The target is an acyl carrier protein from Streptomyces.

Target sequence: MTVSSEVPATGVRESVKEAVAQVLEREGVDPAVDLFDQGVTSLAFIRIVAQLNEKYGVKLDVTELEDASIDSLAALVDAETGGKDRLTQKGAR

Starting nanobody, numbered sequentially along the chain: QLQLVESGGGLVQAGGSMRLSCAASRNIRLYDFGWHRQAPGKQRELVAKIDEGGTNYADSVKGRFTISRDNTKNTVYLQMNSLKVEDTAVYYCAARDFVTGEDYWGQGTQVTVSS

Here is the predicted structure of the unmutated complex.
Amino acid sequence: MTVSSEVPATGVRESVKEAVAQVLEREGVDPAVDLFDQGVTSLAFIRIVAQLNEKYGVKLDVTELEDASIDSLAALVDAETGGKDRLTQKGAR
Amino acid sequence: QLQLVESGGGLVQAGGSMRLSCAASRNIRLYDFGWHRQAPGKQRELVAKIDEGGTNYADSVKGRFTISRDNTKNTVYLQMNSLKVEDTAVYYCAARDFVTGEDYWGQGTQVTVSS
């Protein structure tokens, strides 16, 4: 990998947007609005979380989310990866 | 932890109506919900459930009970119309986290239908 930059917070947000767009096969998802208020099914949400878990090597604890927006998911991913241990203990909570 | 608190139960005459509420401590969009009831001496039974596939009801309550949710208030409801004495039971709100499969239960609220 030639691009040497770390994945910044904006990079994570873009990755989450891509995962959402890929699973839903559509664009125009408002990143600040809860996905379930935008027609996302539980199966689609599970698949989005699974993609993020695989990509970042984490186990996201989505029960801690105040809402299930792209922005909130990105923040959760940042907390799990920006904490240094990419495959850390936290997903078990 | 998801906490569920039922309210709205009490005494009602047969033929009357009552609405139960289930207030959740977390974003209810992340869960499927159901109402169960347990009459004295009987096993707990599913009365109504709501998930992304829609709503489902026990045959004994179809056409009389309606489950609904208000995502902005984190609350699930059970509207009970045309109540019968046999609807007398403790009613429990239940949720299932569809990501983890974990179940959560409220403490229950008593509904007593007098004839």
């Amino acid at each position: 990998m030639t691009v040497s930059s770390e994945v910044p917070a904006t990079g994570v947000r873009e990755s989450v947007k891509e995962a959402v767009a890929q699973v839903l096969e559509r664009e125009g998802v408002d990143p600040a609005v809860d996905l379930f208020d935008q027609g996302v099914t539980s199966l689609a949400f599970i698949r989005i979380v699974a993609q993020l878990n695989e990509k970042y090597g984490v186990k996201l604890d989505v029960t801690e989310l105040e809402d299930a927006s792209i922005d909130s998911l990105a923040a959760l991913v940042d907390a799990e990866t920006g904490g240094k241990d990419r495959l850390t203990q936290k997903g078990a909570r | 932890q998801l906490q569920l608190v039922e309210s709205g139960g009490g005494l009602v005459q047969a033929g009357g109506s009552m609405r139960l509420s289930c207030a959740a401590s977390r974003n209810i969009r992340l869960y499927d919900f159901g109402w169960h009831r347990q009459a004295p001496g009987k096993q707990r039974e599913l009365v109504a459930k709501i998930d992304e596939g829609g709503t489902n009801y026990a045959d004994s309550v179809k056409g009389r009970f309606t489950i609904s949710r208000d995502n902005t208030k984190n609350t699930v409801y059970l509207q009970m119309n045309s109540l019968k004495v046999e609807d007398t039971a403790v009613y429990y709100c239940a949720a299932r986290d569809f990501v983890t499969g974990e179940d959560y239960w409220g403490q229950g609220t008593q509904v007593t239908v007098s004839s």

All structures and effects of sequence changes described here are computed predictions, not measurements.

Q: The starting binder is the current lead, and it has no reliable placement on the target, so the partners of its CDR3 residue Phe98 are unknown. If I introduce p.Phe98Tyr, does binding go down?

A: Yes, it is predicted to drop, and Phe98 stays. Tyrosine adds a hydroxyl to the ring, but the placement remains uncertain, so no contact explains the loss.

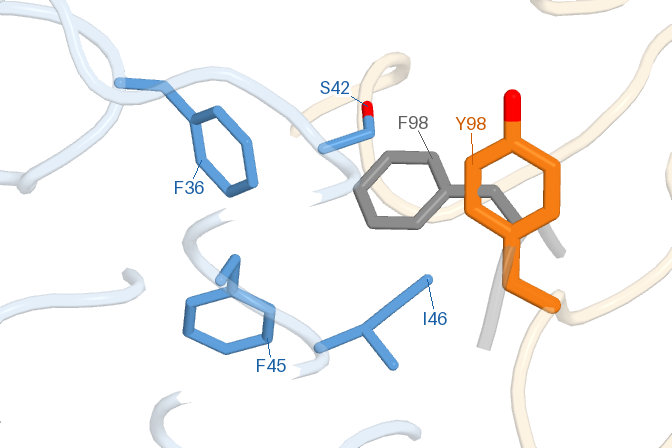
Close-up of p.Phe98Tyr, with the old side chain gray, the new one orange, and target residues Phe36, Ser42, Phe45 and Ile46 blue. Throughout, dashed lines are the polar contacts of just the one model drawn; a bond that most other predictions lack is treated as absent in the text.

Q: Phe33, in the binder's CDR1, also has no known partner. Were the binder to carry p.Phe33Met, how would it fare relative to the current lead?

A: Likely worse, so the change is dropped. A flexible chain replaces a rigid ring, and there is still no trustworthy interface to interpret.

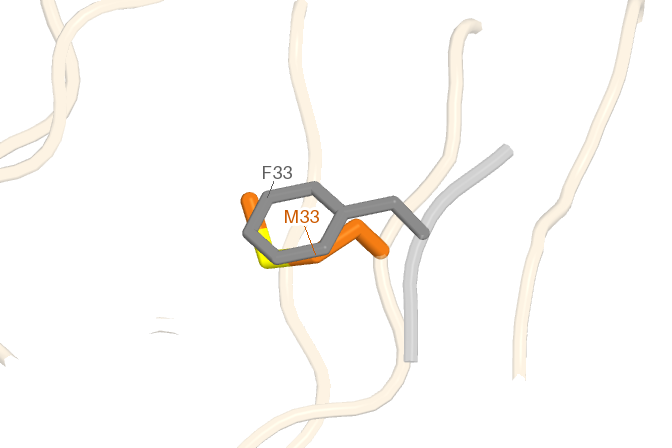
The site of p.Phe33Met, with no target residue near enough to draw.

Q: What happens when the binder carries p.Glu52Val, at a CDR2 position whose contacts are unresolved?

A: Predicted binding deteriorates, and Glu52 is kept. The complex remains ill-defined, though the loss of glutamate's charge or its ability to accept hydrogen bonds may matter.

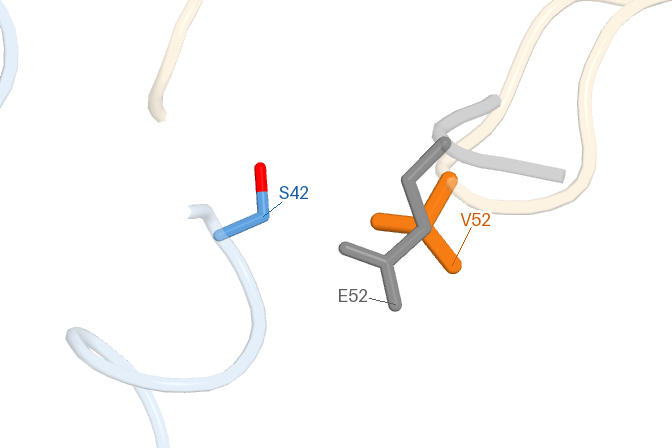
The change p.Glu52Val beside target Ser42, with the old binder overlaid on the new pose.

Q: Could p.Phe98Leu, replacing the CDR3 ring whose partners are unknown, boost the binder's affinity?

A: No, it is expected to reduce it, and the current lead stands. Leucine is hydrophobic without being aromatic, but no dependable pose emerges to show why that costs anything.

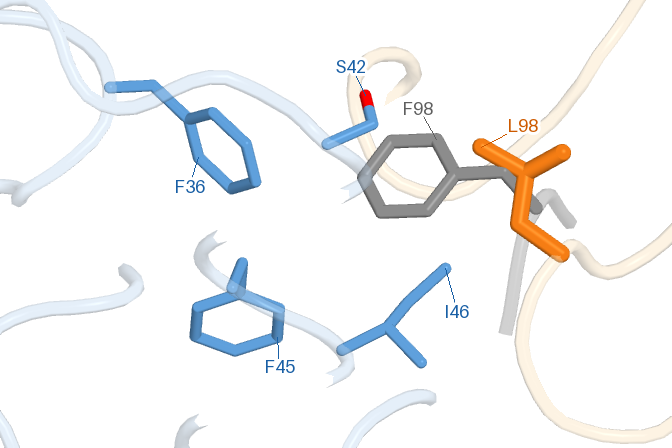
The change p.Phe98Leu with target Phe36, Ser42, Phe45 and Ile46.

Q: The binder's Arg26, in CDR1, has no established contacts. True or false: p.Arg26Gln strengthens binding.

A: False; modelled binding gets weaker, so Arg26 remains. The binder's position is still unclear. Glutamine is polar but neutral, and giving up a positive charge may be unhelpful against this acidic target.

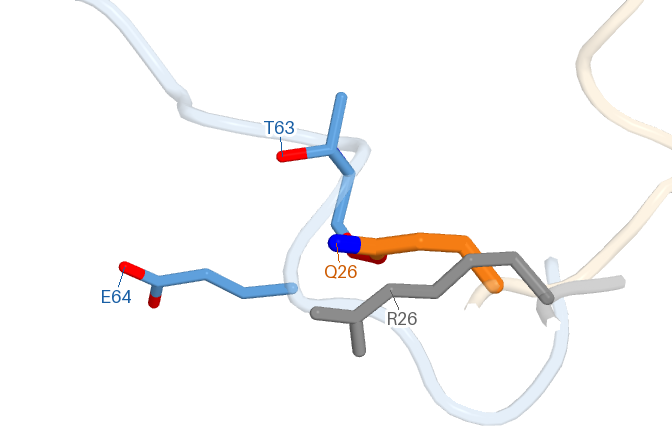
The change p.Arg26Gln with target Thr63 and Glu64.

Q: What is the expected outcome of p.Arg29Ser, which shortens another CDR1 arginine with no assigned partner?

A: Probably diminished binding, and the change is set aside. No reliable contacts appear. Serine has neither the reach nor the charge of arginine, and either could account for the result.

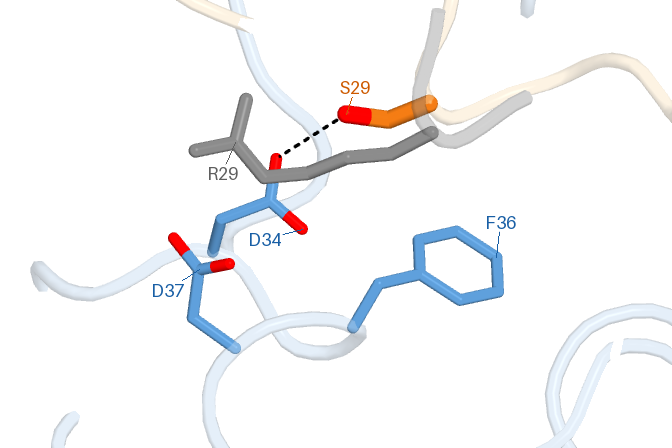
The change p.Arg29Ser with target Asp34, Phe36 and Asp37.

Q: So if I introduce p.Arg29His at that same unresolved binder position, does binding go down?

A: Yes, the prediction is a drop, and Arg29 stays. The pose is again uncertain. Histidine is mostly uncharged at neutral pH, so it may be a poor stand-in for arginine.

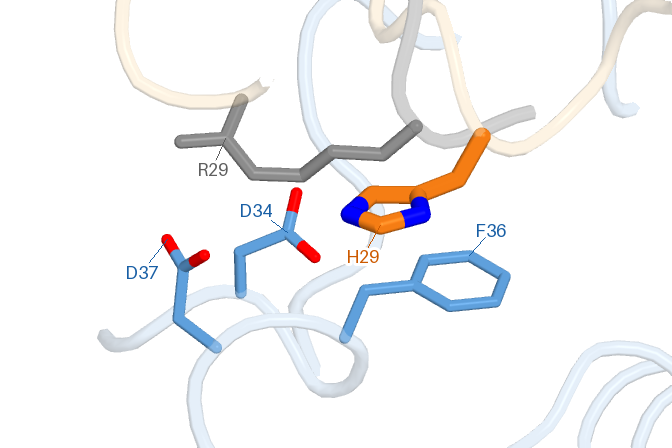
The change p.Arg29His with target Asp34, Phe36 and Asp37.

Q: Were the binder to carry p.Phe98Val, putting a small branched side chain where the unplaced CDR3 ring sits, how would it fare?

A: It is predicted to fare worse than the current lead, which is retained. Valine removes considerable bulk, but without a settled interface the cause remains open.

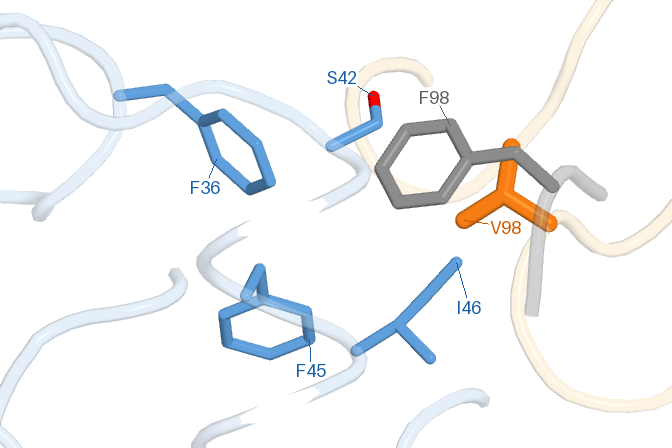
The change p.Phe98Val with target Phe36, Ser42, Phe45 and Ile46.

Q: The partners of binder Arg29 are still unknown. What happens to binding with p.Arg29Tyr?

A: It deteriorates in the prediction, so the change is discarded. No firm placement results. Tyrosine is large and can donate a hydrogen bond, which suggests that those properties alone do not replace arginine.

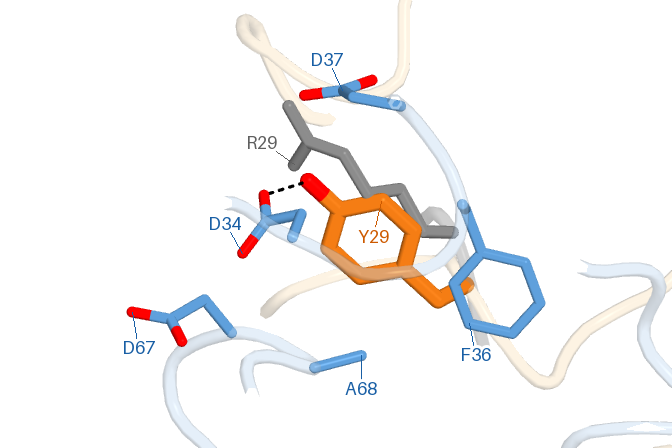
The change p.Arg29Tyr with target Asp34, Phe36, Asp37, Asp67 and Ala68.

Q: Could p.Arg29Ile, a purely hydrophobic replacement for the same CDR1 residue, boost affinity?

A: No, computed binding falls, and the arginine is kept. The pose stays doubtful. All four replacements remove a positive charge, a plausible common reason for their losses.

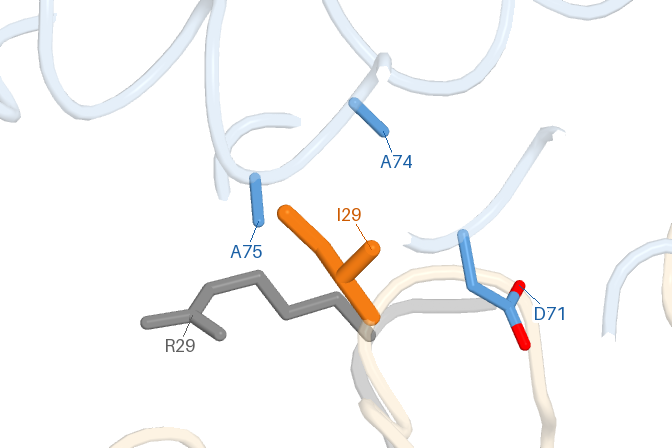
The change p.Arg29Ile with target Asp71, Ala74 and Ala75, the old binder overlaid on the new pose.

Q: The binder's Asn27, also in CDR1, has no dependable contacts. True or false: p.Asn27His strengthens binding.

A: False; binding is predicted to weaken, and Asn27 stays. A small amide gives way to a bulkier ring, but the complex is too uncertain to supply a reason.

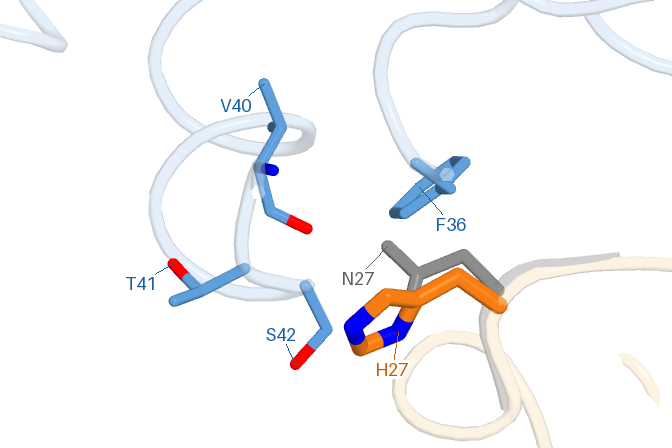
The change p.Asn27His with target Phe36, Val40, Thr41 and Ser42, the old binder overlaid on the new pose.

Q: What is the expected outcome of p.Glu52Ile, at the CDR2 glutamate whose partners remain undefined?

A: Probably diminished binding, leaving the current lead in place. No credible interface forms. Like valine, isoleucine is branched and nonpolar, so this position may prefer a polar or charged group.

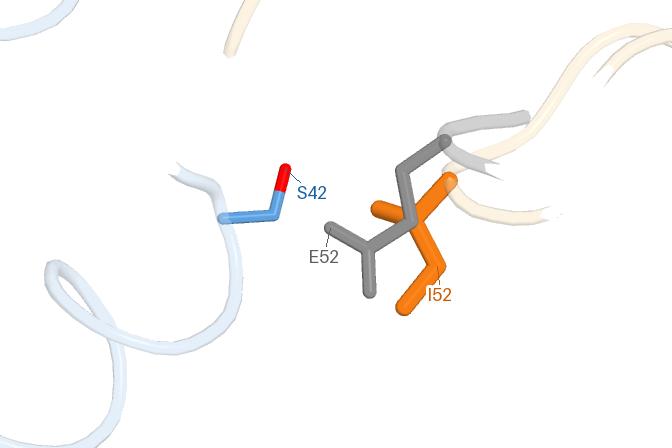
The change p.Glu52Ile beside target Ser42, with the old binder overlaid on the new pose.

Q: Binder Phe98 still has no assignable contacts. If I introduce p.Phe98Met, does binding go down?

A: Yes, modelled binding drops, and the change is not kept. Methionine offers a long, adaptable hydrophobic chain, yet the binder remains without a clear position and the loss goes unexplained.

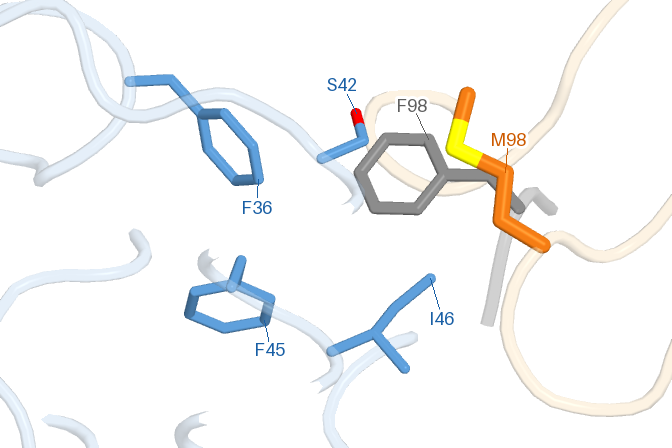
The change p.Phe98Met with target Phe36, Ser42, Phe45 and Ile46.

Q: The neighbouring CDR3 residue, Asp97, has no known partner either. Were the binder to carry p.Asp97Val, how would it compare with the current lead?

A: It is predicted to do better, and it becomes the current lead. The binder now takes a credible pose, with Val97 resting against target Thr63. Valine can meet the methyl group of threonine with a nonpolar surface, whereas aspartate is costly to bury. Removing a negative charge near target Glu64 may also help.

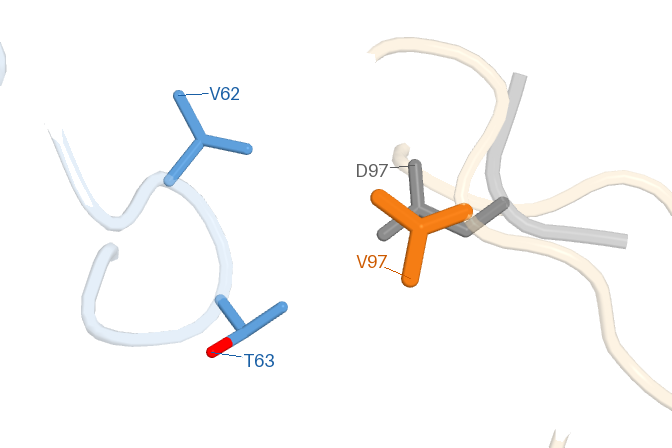
The change p.Asp97Val with target Val62 and Thr63.

Q: With Val97 in place, the binder's Phe98 lies against target Phe36, Ser42, Phe45 and Ile46. Could p.Phe98Ile boost affinity?

A: Yes, a boost is predicted, and the change is carried forward. Ile98 keeps only target Phe36 and Ser42, while binder Val99 gains a contact with target Val49. The more compact side chain may let the loop settle better on this largely hydrophobic patch. Leucine, valine and methionine were tried alongside Asp97, so their losses could reflect either their shapes or that different background.

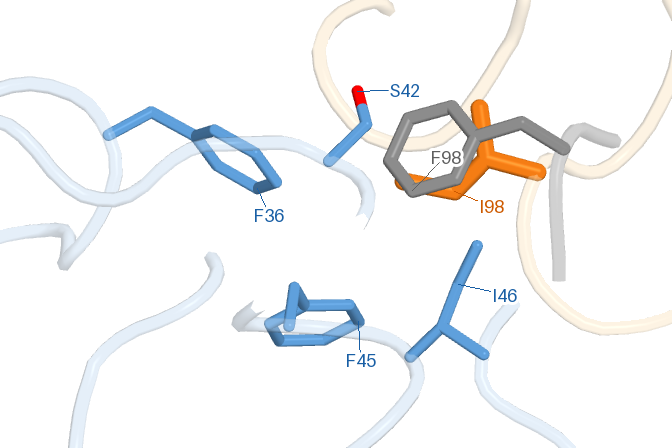
The change p.Phe98Ile with target Phe36, Ser42, Phe45 and Ile46.

Q: In the current lead, CDR1 residue Phe33 makes no lasting contact with the target. What happens when this binder carries p.Phe33Met?

A: Predicted binding stays about level, and Phe33 is retained. Met33 finds no consistent partner either. Elsewhere, binder Ile98 picks up target Ile46 while binder Asn27 loses target Asp67, shifts that may offset each other. The same change was unfavorable in the second round, so its effect appears to depend on the surrounding sequence.

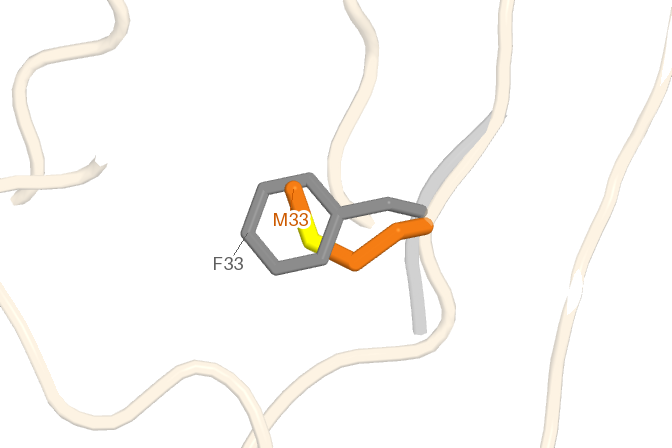
The site of p.Phe33Met, with no target residue close enough to show.

Q: The binder's Tyr31, in CDR1, sits against target Thr63. Could p.Tyr31Phe raise affinity?

A: Yes, it is expected to, and this variant becomes the current lead. Phe31 still meets target Thr63, while binder Leu30 loses its contact with target Phe36, so the contacts alone do not explain the gain. One possibility is that the ring does the useful packing and the hydroxyl was partly buried without a good hydrogen-bond partner.

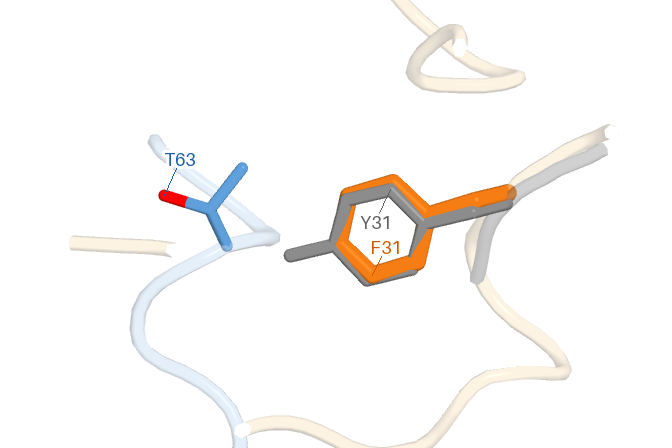
The change p.Tyr31Phe with target Thr63.

Q: Asp51, in the binder's CDR2, has no persistent contact with the target. True or false: p.Asp51Thr strengthens binding.

A: False; computed binding is essentially unchanged, and Asp51 stays. Thr51 does not engage the target consistently either, and binder Arg29 loses a hydrogen bond to the backbone of target Phe36 at no evident net cost. Removing a negative charge is apparently not enough in itself, even against an acidic target.

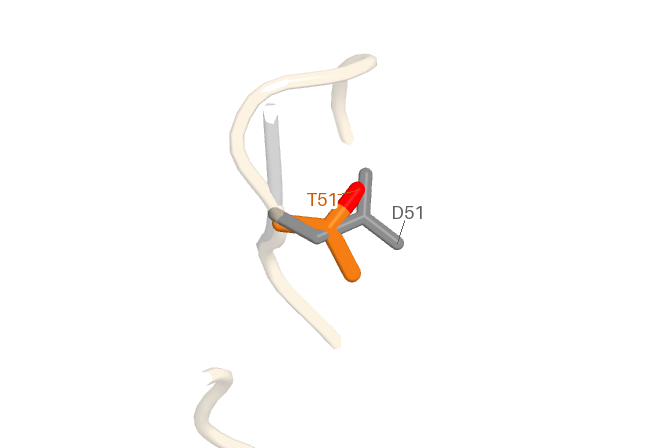
The site of p.Asp51Thr, with no target residue near enough to draw.

Q: Which design comes out best overall?

A: The one carrying p.Tyr31Phe + p.Asp97Val + p.Phe98Ile. It is predicted to bind far better than the starting nanobody, with moderate confidence in the modelled interface.

Final sequence: QLQLVESGGGLVQAGGSMRLSCAASRNIRLFDFGWHRQAPGKQRELVAKIDEGGTNYADSVKGRFTISRDNTKNTVYLQMNSLKVEDTAVYYCAARVIVTGEDYWGQGTQVTVSS

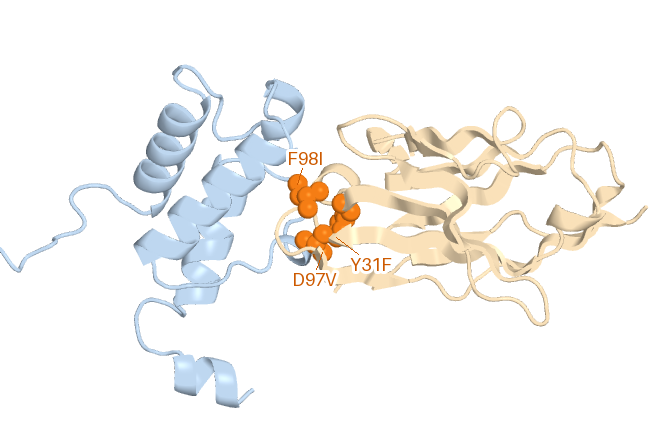
The whole final complex, with the target pale blue, the binder pale orange, and the side chains that differ from the start as orange spheres.

Q: What does this target want from a binder?

A: The predictions favor nonpolar packing around target Thr63, supplied by the binder's Val97 and Phe31 together with Tyr104. They also favor aliphatic side chains over the target's hydrophobic helical surface. Binder Ile98 meets target Phe36 and Ser42, binder Val99 covers target Phe45, Val49 and Val62, and binder Leu30 touches target Phe45 and Leu65.

Alongside that packing, the predictions favor keeping the original polar residues. Binder Arg26 forms a salt bridge with target Glu64 and a hydrogen bond to the backbone of target Thr63. Binder Arg29 does the same with target Asp37 and the backbone of target Phe36. The binder's Asn27 and Glu52 form hydrogen bonds to target Asp34 and Ser42, respectively. These contacts may explain why every replacement at those four positions fared worse, although all were tried before the binder had a reliable pose.

The things to avoid, as far as the predictions go, are aspartate at binder position 97, a ring hydroxyl at 31, histidine at 27, the loss of either CDR1 arginine, and branched nonpolar residues at 52. Position 98 favors isoleucine over phenylalanine once Val97 is present, while the changes tried at 33 and 51, which lack stable target contacts, offer no predicted gain.